Nanobody mutations at a strand of ribosomal protein uL24

A threonine flanked by two isoleucines sits on a strand of the target, offering the starting nanobody both its backbone and its side chain. The target is bacterial uL24, a protein of the large ribosomal subunit. All structures and binding effects here are model predictions, and experiments might show something different.

Target sequence: MPRFIRTKNVNEHAVKTKVKRGDEVVVLAGKEKGRRGKVVSVDSKTMKCIVEGLNEYKKHVKSQPGGQPGGIITIAMPIHLSNVMVIDKTTGKPTRVGRRWVNDRWLRYAKVSDQLIDSE

Starting nanobody: QVQLVETGGGLVQAGGSLRLSCATSGFKFSFYLNGWYRQAPGKERELVASINLGGSIDYADSVKGRFTISRDNAKNTISLEMNSLKPDDTAVYYCNIISISDPGATNWGQGTQVTVSS

Predicted structure:
């Protein structure tokens, strides 16, 4: 079924996300539901993040002839941003994130407390 | 094509320490599962340490407690701090990404020689 795909005038920069590296988040769904951790990376193109210590499993990788040697490794699986919520440091509660214009840039704030998340 | 440059090897007496570093251009280590490997003369290359996207680390039993892998995202490097070195640690050391989906299609750098004298 063909469709007209209208690409908007997309900036060359990645779309800014409400979740950023360094945030503490809580997982909202799945195996890790209710667990908290620090965001160590965000991929704004796939809208997924890696959370420290969460969504991991150990894998015993076998050696391949002519390839990489095997061993025991820990695999971190990405978590979609729709399945995490930022923890407001001020209240310790999960919060939705708003944006506020401060000093010629957009900064995030925690809606639950009305406090800035980003540093000025 | 991935290019990897290992540095920091050398000759050290048993009990000594070395710190290896690995740099690359063209990708960020923070997006991948990374590892340090070594290959001693007449032996197969072996994985000695790994660090994943979330910062979780695994070590081979032979180096646990003596080696520390780390990643510096600002410099886009991975490092291996080697303490309490033994003659059995003598090898060429390599860094690489660890590919689960395509383990046979890897590029190796030249490595860095570590020689531990008794």
């Amino acid at each position: 079924m063909p469709r007209f795909i209208r690409t908007k005038n997309v900036n060359e920069h990645a779309v800014k996300t409400k979740v950023k590296r360094g945030d503490e988040v809580v997982v909202l769904a799945g195996k890790e539901k209710g667990r908290r951790g620090k965001v160590v990376s965000v991929d704004s193109k796939t809208m997924k993040c890696i959370v420290e210590g969460l969504n991991e499993y150990k894998k015993h990788v076998k050696s391949q002839p002519g390839g990489q040697p095997g061993g025991i490794i820990t695999i971190a699986m990405p978590i979609h941003l729709s399945n995490v919520m930022v923890i407001d440091k001020t209240t310790g509660k999960p919060t939705r994130v708003g944006r506020r214009w401060v000093n010629d840039r957009w900064l995030r704030y925690a809606k639950v407390s009305d406090q800035l998340i980003d540093s000025e | 094509q991935v290019q990897l440059v290992e540095t920091g090897g050398g000759l050290v007496q048993a009990g000594g320490s070395l710190r290896l570093s690995c740099a690359t251009s063209g990708f960020k280590f923070s997006f991948y599962l990374n590892g340090w490997y070594r290959q001693a003369p007449g032996k197969e290359r072996e994985l000695v340490a790994s660090i994943n996207l979330g910062g979780s680390i695994d070590y081979a039993d032979s180096v646990k407690g003596r080696f520390t892998i780390s990643r510096d995202n600002a410099k886009n490097t991975i490092s291996l701090e080697m303490n309490s070195l033994k003659p059995d640690d003598t090898a060429v050391y390599y860094c690489n990404i660890i590919s689960i989906s395509d383990p046979g299609a890897t590029n190796w750098g030249q490595g860095t020689q570590v020689t531990v004298s008794s």

Residues are numbered sequentially along each chain, without an antibody numbering scheme. Each step is compared with the template, the best design so far.

The first step changes binder glycine 54 to proline in CDR2, and the variant is predicted to be an improved binder. Glycine only grazes the target, whereas the proline ring packs against its Val40, Ile50 and Ala76. Covering this nonpolar patch, and perhaps stiffening the loop, seems to outweigh a lost hydrogen bond between binder Asn52 and target Glu56. This becomes the template.

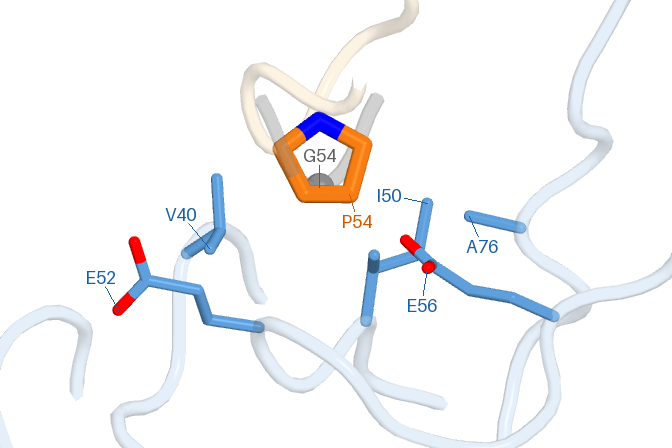
Glycine 54 to proline near target Val40, Ile50 and Ala76, with the old side chain gray, the new one orange and target residues blue. Throughout, dashed lines are the polar contacts of just the one model drawn; only those that persist from model to model count as bonds in the text.

If the binder next acquires leucine 33 to asparagine in CDR1, the complex is expected to be more stable. Asparagine keeps leucine's packing on target Ile73 and adds a hydrogen bond to the backbone of Thr74, while the binder's Asn52 regains Glu56. An amide probably suits the polar backbone of this strand better than a hydrocarbon does. Asn33 is carried forward.

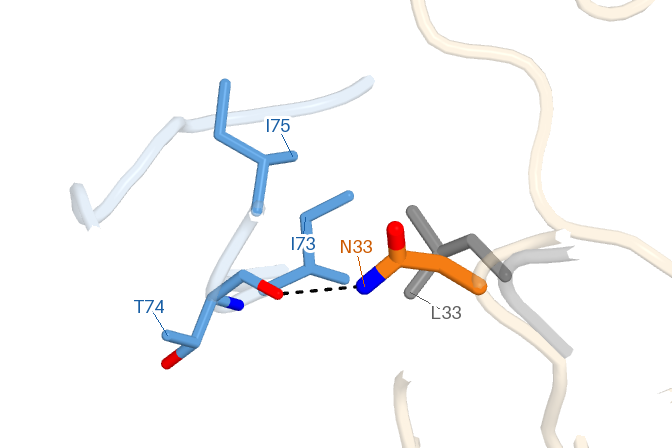
Leucine 33 to asparagine beside target Ile73, Thr74 and Ile75.

With leucine 53 to alanine in CDR2, predicted affinity falls sharply. Leucine only brushes target Ser41 and Ile50, and alanine is just as distant from Val40 and Ile50, so direct contacts do not explain the drop. The binder shifts, and its Ser56 stops packing on target Thr74. The template keeps leucine.

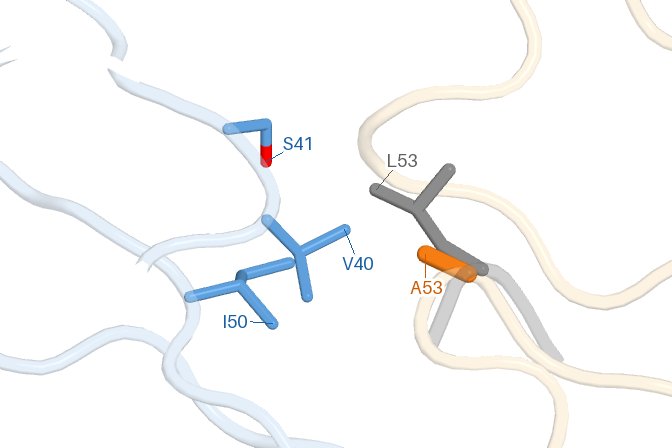
Leucine 53 to alanine near target Val40, Ser41 and Ile50.

The variant combining asparagine 33 to serine with asparagine 52 to glycine is modelled as a severely compromised binder. In the template, both asparagines hydrogen-bond to the target's Thr74 backbone, and Asn52 also reaches Glu56. No reliable pose emerges, plausibly because both amides are gone, though the blame cannot be divided. Neither mutation is kept.

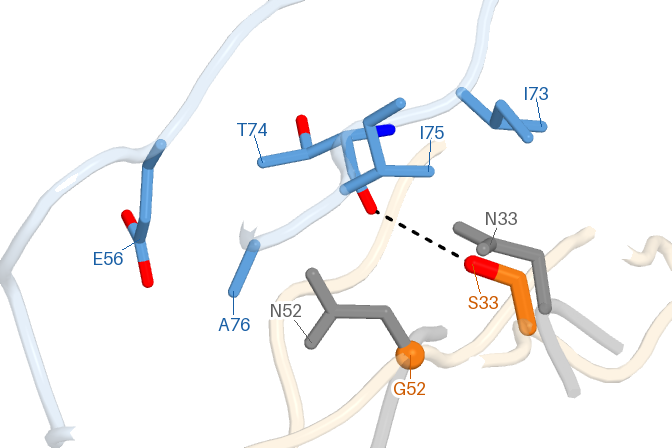
Asparagine 33 to serine and asparagine 52 to glycine, with target Glu56 and Ile73 to Ala76.

Given asparagine 33 to valine together with isoleucine 100 to alanine in CDR3, the complex is predicted to be less stable. Valine still packs on target Ile73 but cannot make the bond to Thr74. Alanine retains Ile75 and makes a backbone hydrogen bond to Lys59, but gives up isoleucine's packing on Lys59 and Ile73. Either loss could matter, and the template stands.

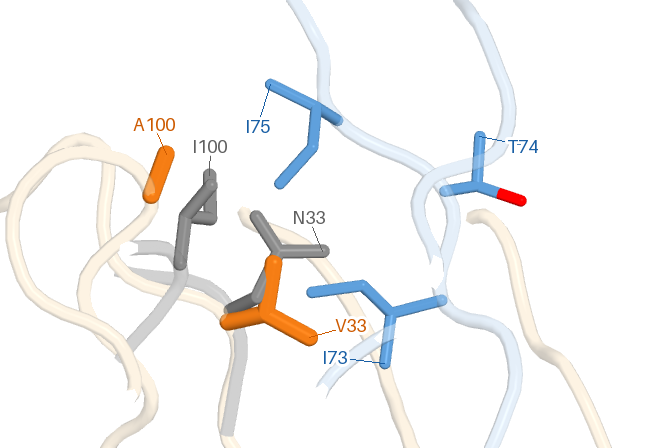
Asparagine 33 to valine and isoleucine 100 to alanine near target Ile73, Thr74 and Ile75, with the old binder laid onto the new pose.

With asparagine 52 to tyrosine and leucine 53 to phenylalanine, computed affinity drops steeply, and the binder has no dependable pose. The amide that bridged target Glu56 and Thr74 is gone, and two adjacent rings may crowd CDR2. Their effects cannot be separated, and both are discarded.

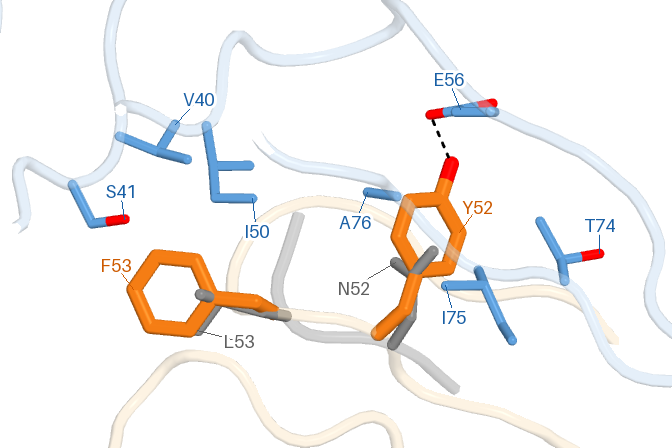
Asparagine 52 to tyrosine and leucine 53 to phenylalanine, with target Ile50, Glu56 and Thr74.

Changing serine 56 to aspartate in CDR2 gives a variant predicted to be a much poorer binder. Serine hydrogen-bonds to target Glu56 and rests on Thr74. Aspartate would put one carboxylate beside another, and that repulsion may be why no convincing pose is found. Serine stays.

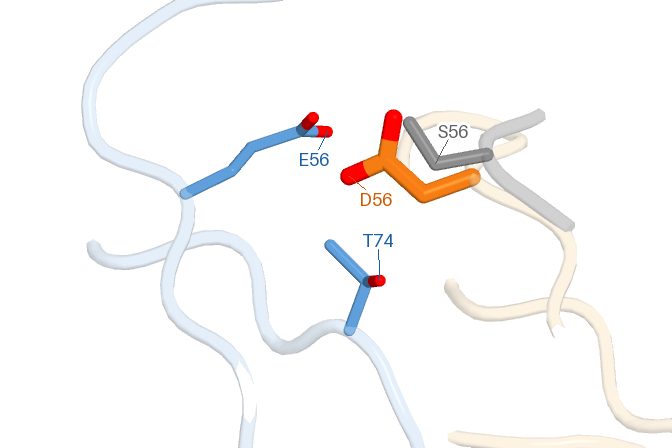
Serine 56 to aspartate near target Glu56 and Thr74, with the variant laid onto the earlier design's pose.

Should the binder take on aspartate 58 to glycine, also in CDR2, the modelled complex becomes far less stable. The aspartate forms a salt bridge with the target's Lys58, hydrogen-bonds to the backbone and side chain of Thr74, and packs on Ile72 and Ile73. Glycine has no side chain for this work, and the pose becomes uncertain, suggesting that the aspartate is an anchor. It is retained.

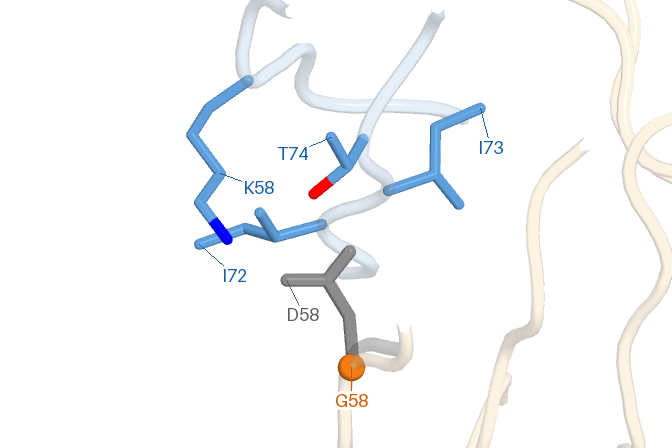
Aspartate 58 to glycine near target Lys58, Ile72, Ile73 and Thr74, with the variant laid onto the earlier design's pose.

With serine 56 to lysine and, in CDR3, glycine 104 to arginine, predicted affinity falls a long way. Lysine still packs on target Thr74, but loses the hydrogen bond to Glu56 and brings positive charge near Lys58. Gly104 only skims target Pro65, and arginine finds no steady partner. The binder shifts, and although charge repulsion may contribute, neither mutation can be singled out. The template is unchanged.

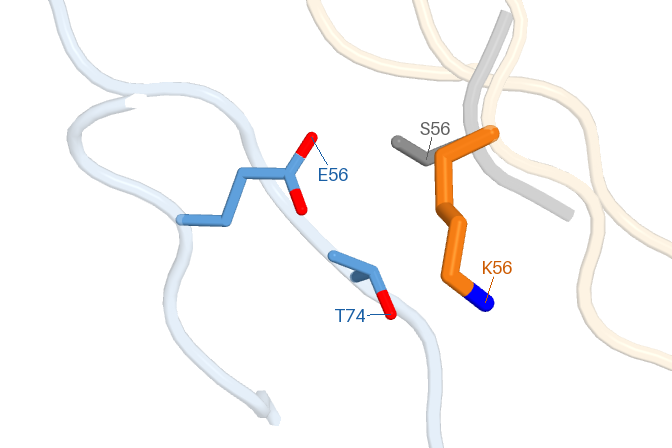
Serine 56 to lysine beside target Glu56 and Thr74.

The isoleucine 100 to arginine variant is predicted to bind about as well as the template. The pose moves, and packing on target Lys59, Ile73 and Ile75 gives way to a backbone hydrogen bond with Lys59. Isoleucine's packing therefore seems replaceable, but with no clear gain, arginine is not adopted.

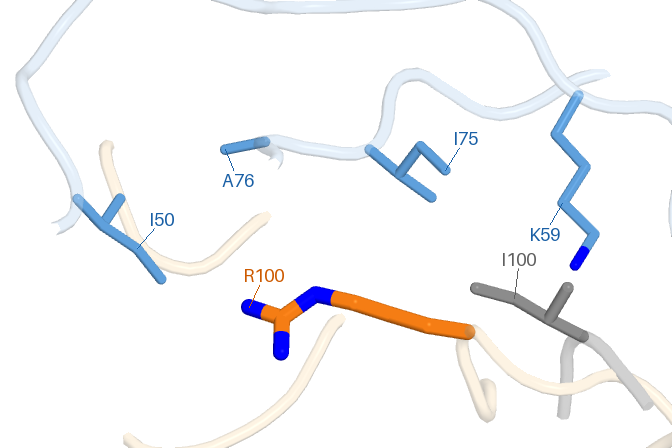
Isoleucine 100 to arginine near target Ile50, Lys59, Ile75 and Ala76, with the old binder laid onto the new pose.

Assuming the binder acquires isoleucine 100 to valine and serine 101 to tyrosine, the complex is expected to be more stable. Valine keeps target Ile75 and trades Lys59 and Ile73 for Met77. Where serine had no steady contact, tyrosine packs on Met77 and Pro78, nonpolar surfaces well suited to a ring. The pose also shifts, bringing binder Ser30 into a hydrogen bond with target Asp43 and binder Phe31 onto Ser41. The credit belongs to the pair, and both enter the template.

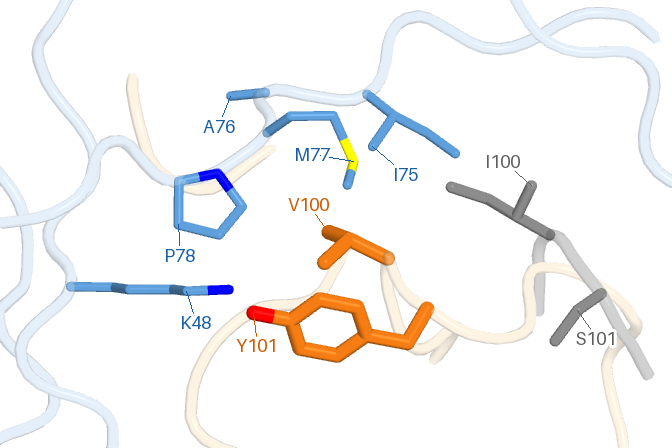
Isoleucine 100 to valine and serine 101 to tyrosine near target Ile75, Met77 and Pro78, with the old binder laid onto the new pose.

With serine 56 to arginine, predicted affinity stays roughly where it was. Arginine packs on target Thr74 but sits near the like-charged Lys58. Binder residues 52 and 56 lose their bonds to target Glu56, and the binder's Asp58 loses its salt bridge, while its Leu53 gains packing on Ile50. The contacts do not really explain the tolerance, but positive charge here is evidently not always costly. The template keeps serine.

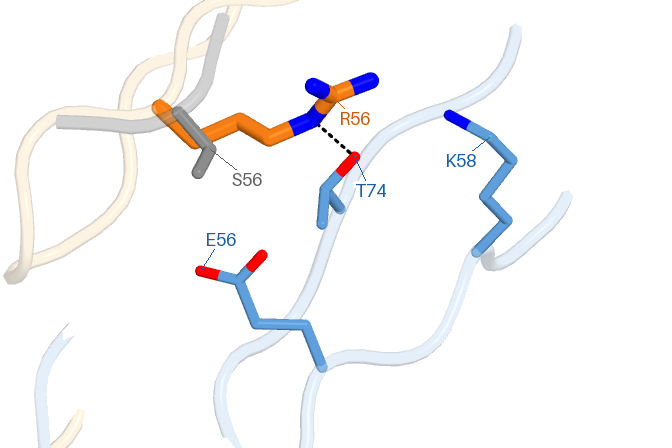
Serine 56 to arginine beside target Glu56, Lys58 and Thr74.

The variant with phenylalanine 31 to asparagine in CDR1 and aspartate 58 to serine is modelled as a far weaker binder. Phenylalanine packs against target Ser41, Asp43, Lys48, Cys49, Ile50 and Pro78, whereas asparagine makes no lasting contact. Serine bonds to the Ile72 backbone and still touches Ile73, but lacks the salt bridge and the bonds to Thr74. The pose shifts, either loss could be responsible, and both mutations are dropped.

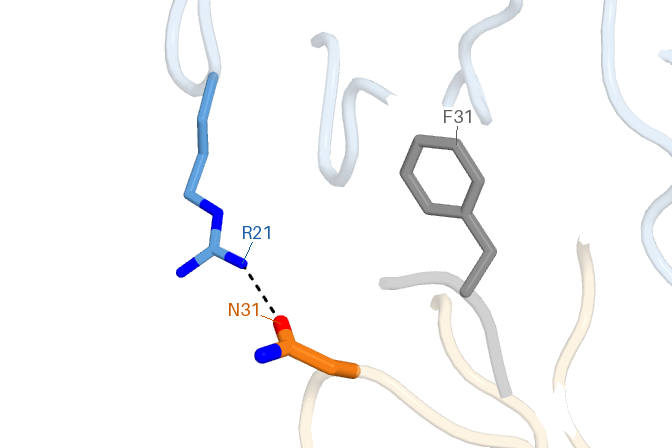
Phenylalanine 31 to asparagine with target Arg21, the old binder laid onto the new pose.

If the binder takes leucine 53 to proline, the complex is predicted to be less stable. Proline packs on target Ile50, which leucine hardly reaches, but binder Ser30 leaves target Asp43 and binder Phe31 leaves Lys48. Since alanine also fares poorly here, leucine may help hold the neighbouring loops in place. It stays.

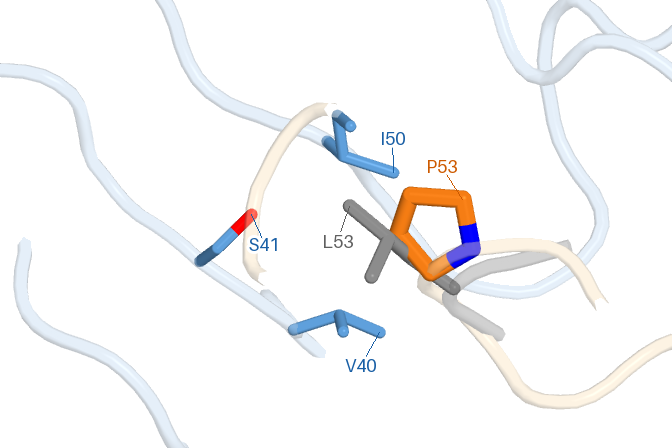
Leucine 53 to proline near target Val40, Ser41 and Ile50.

With phenylalanine 31 to tyrosine, computed affinity falls sharply. The ring loses steady contact with the whole patch from target Ser41 to Pro78, and binder Ser30 lets go of Asp43. The likely reading is that this snug site has no room or partner for an added hydroxyl. Phenylalanine is kept.

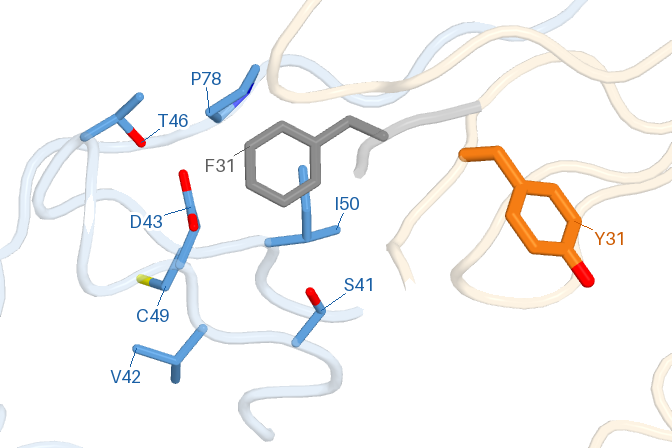
Phenylalanine 31 to tyrosine among target Ser41, Asp43, Cys49, Ile50 and Pro78.

The tyrosine 101 to phenylalanine variant is predicted to be about equivalent to the template. Both rings pack on target Met77 and Pro78, so the hydroxyl appears to add little. The template keeps tyrosine.

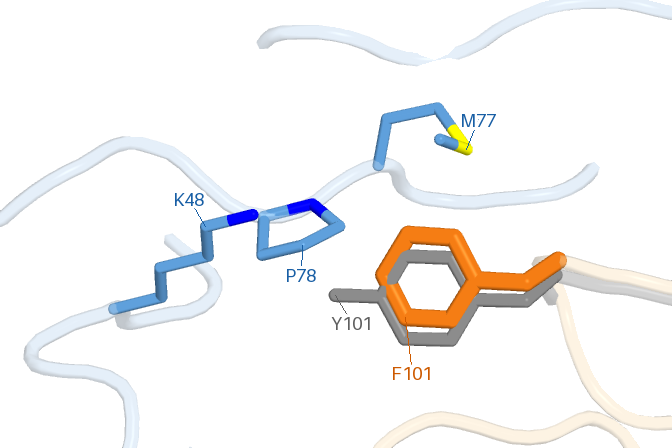
Tyrosine 101 to phenylalanine beside target Lys48, Met77 and Pro78.

The best design overall carries leucine 33 to asparagine, glycine 54 to proline, isoleucine 100 to valine and serine 101 to tyrosine. It is predicted to bind far better than the starting nanobody, with a confidently modelled interface.

Final nanobody: QVQLVETGGGLVQAGGSLRLSCATSGFKFSFYNNGWYRQAPGKERELVASINLPGSIDYADSVKGRFTISRDNAKNTISLEMNSLKPDDTAVYYCNIISVYDPGATNWGQGTQVTVSS

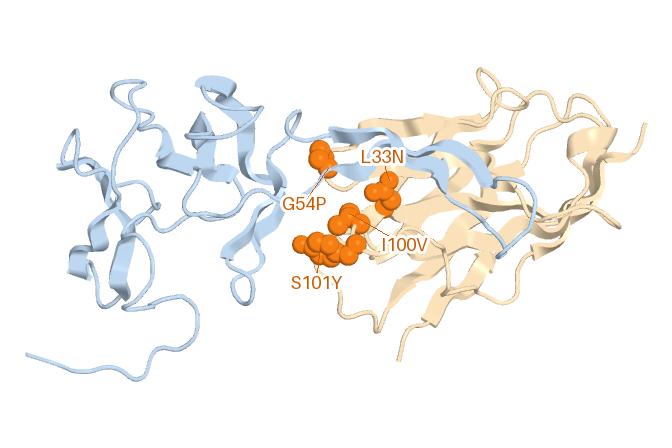
The whole final complex, with the target pale blue, the binder pale orange and side chains that differ from the start as orange spheres.

Against this target, the predictions favor short polar side chains around Thr74, with nonpolar packing nearby. Binder Asn33, Asn52 and Asp58 hydrogen-bond to that threonine's backbone, with Asn52 also engaging target Glu56 and Asp58 pairing with target Lys58, although Asn52 is only ever changed alongside another residue. Serine suits binder position 56, where arginine is tolerated.

For packing, they favor binder Pro54 on the target's Val40, Ile50 and Ala76, Phe31 between its Ser41 and Pro78, and Val100 with an aromatic ring at 101 over its Ile75, Met77 and Pro78. They argue against an acid at binder position 56, a hydroxyl on the ring at 31, removing the aspartate at 58, and replacing Leu53 with alanine or proline, however little that leucine touches the target.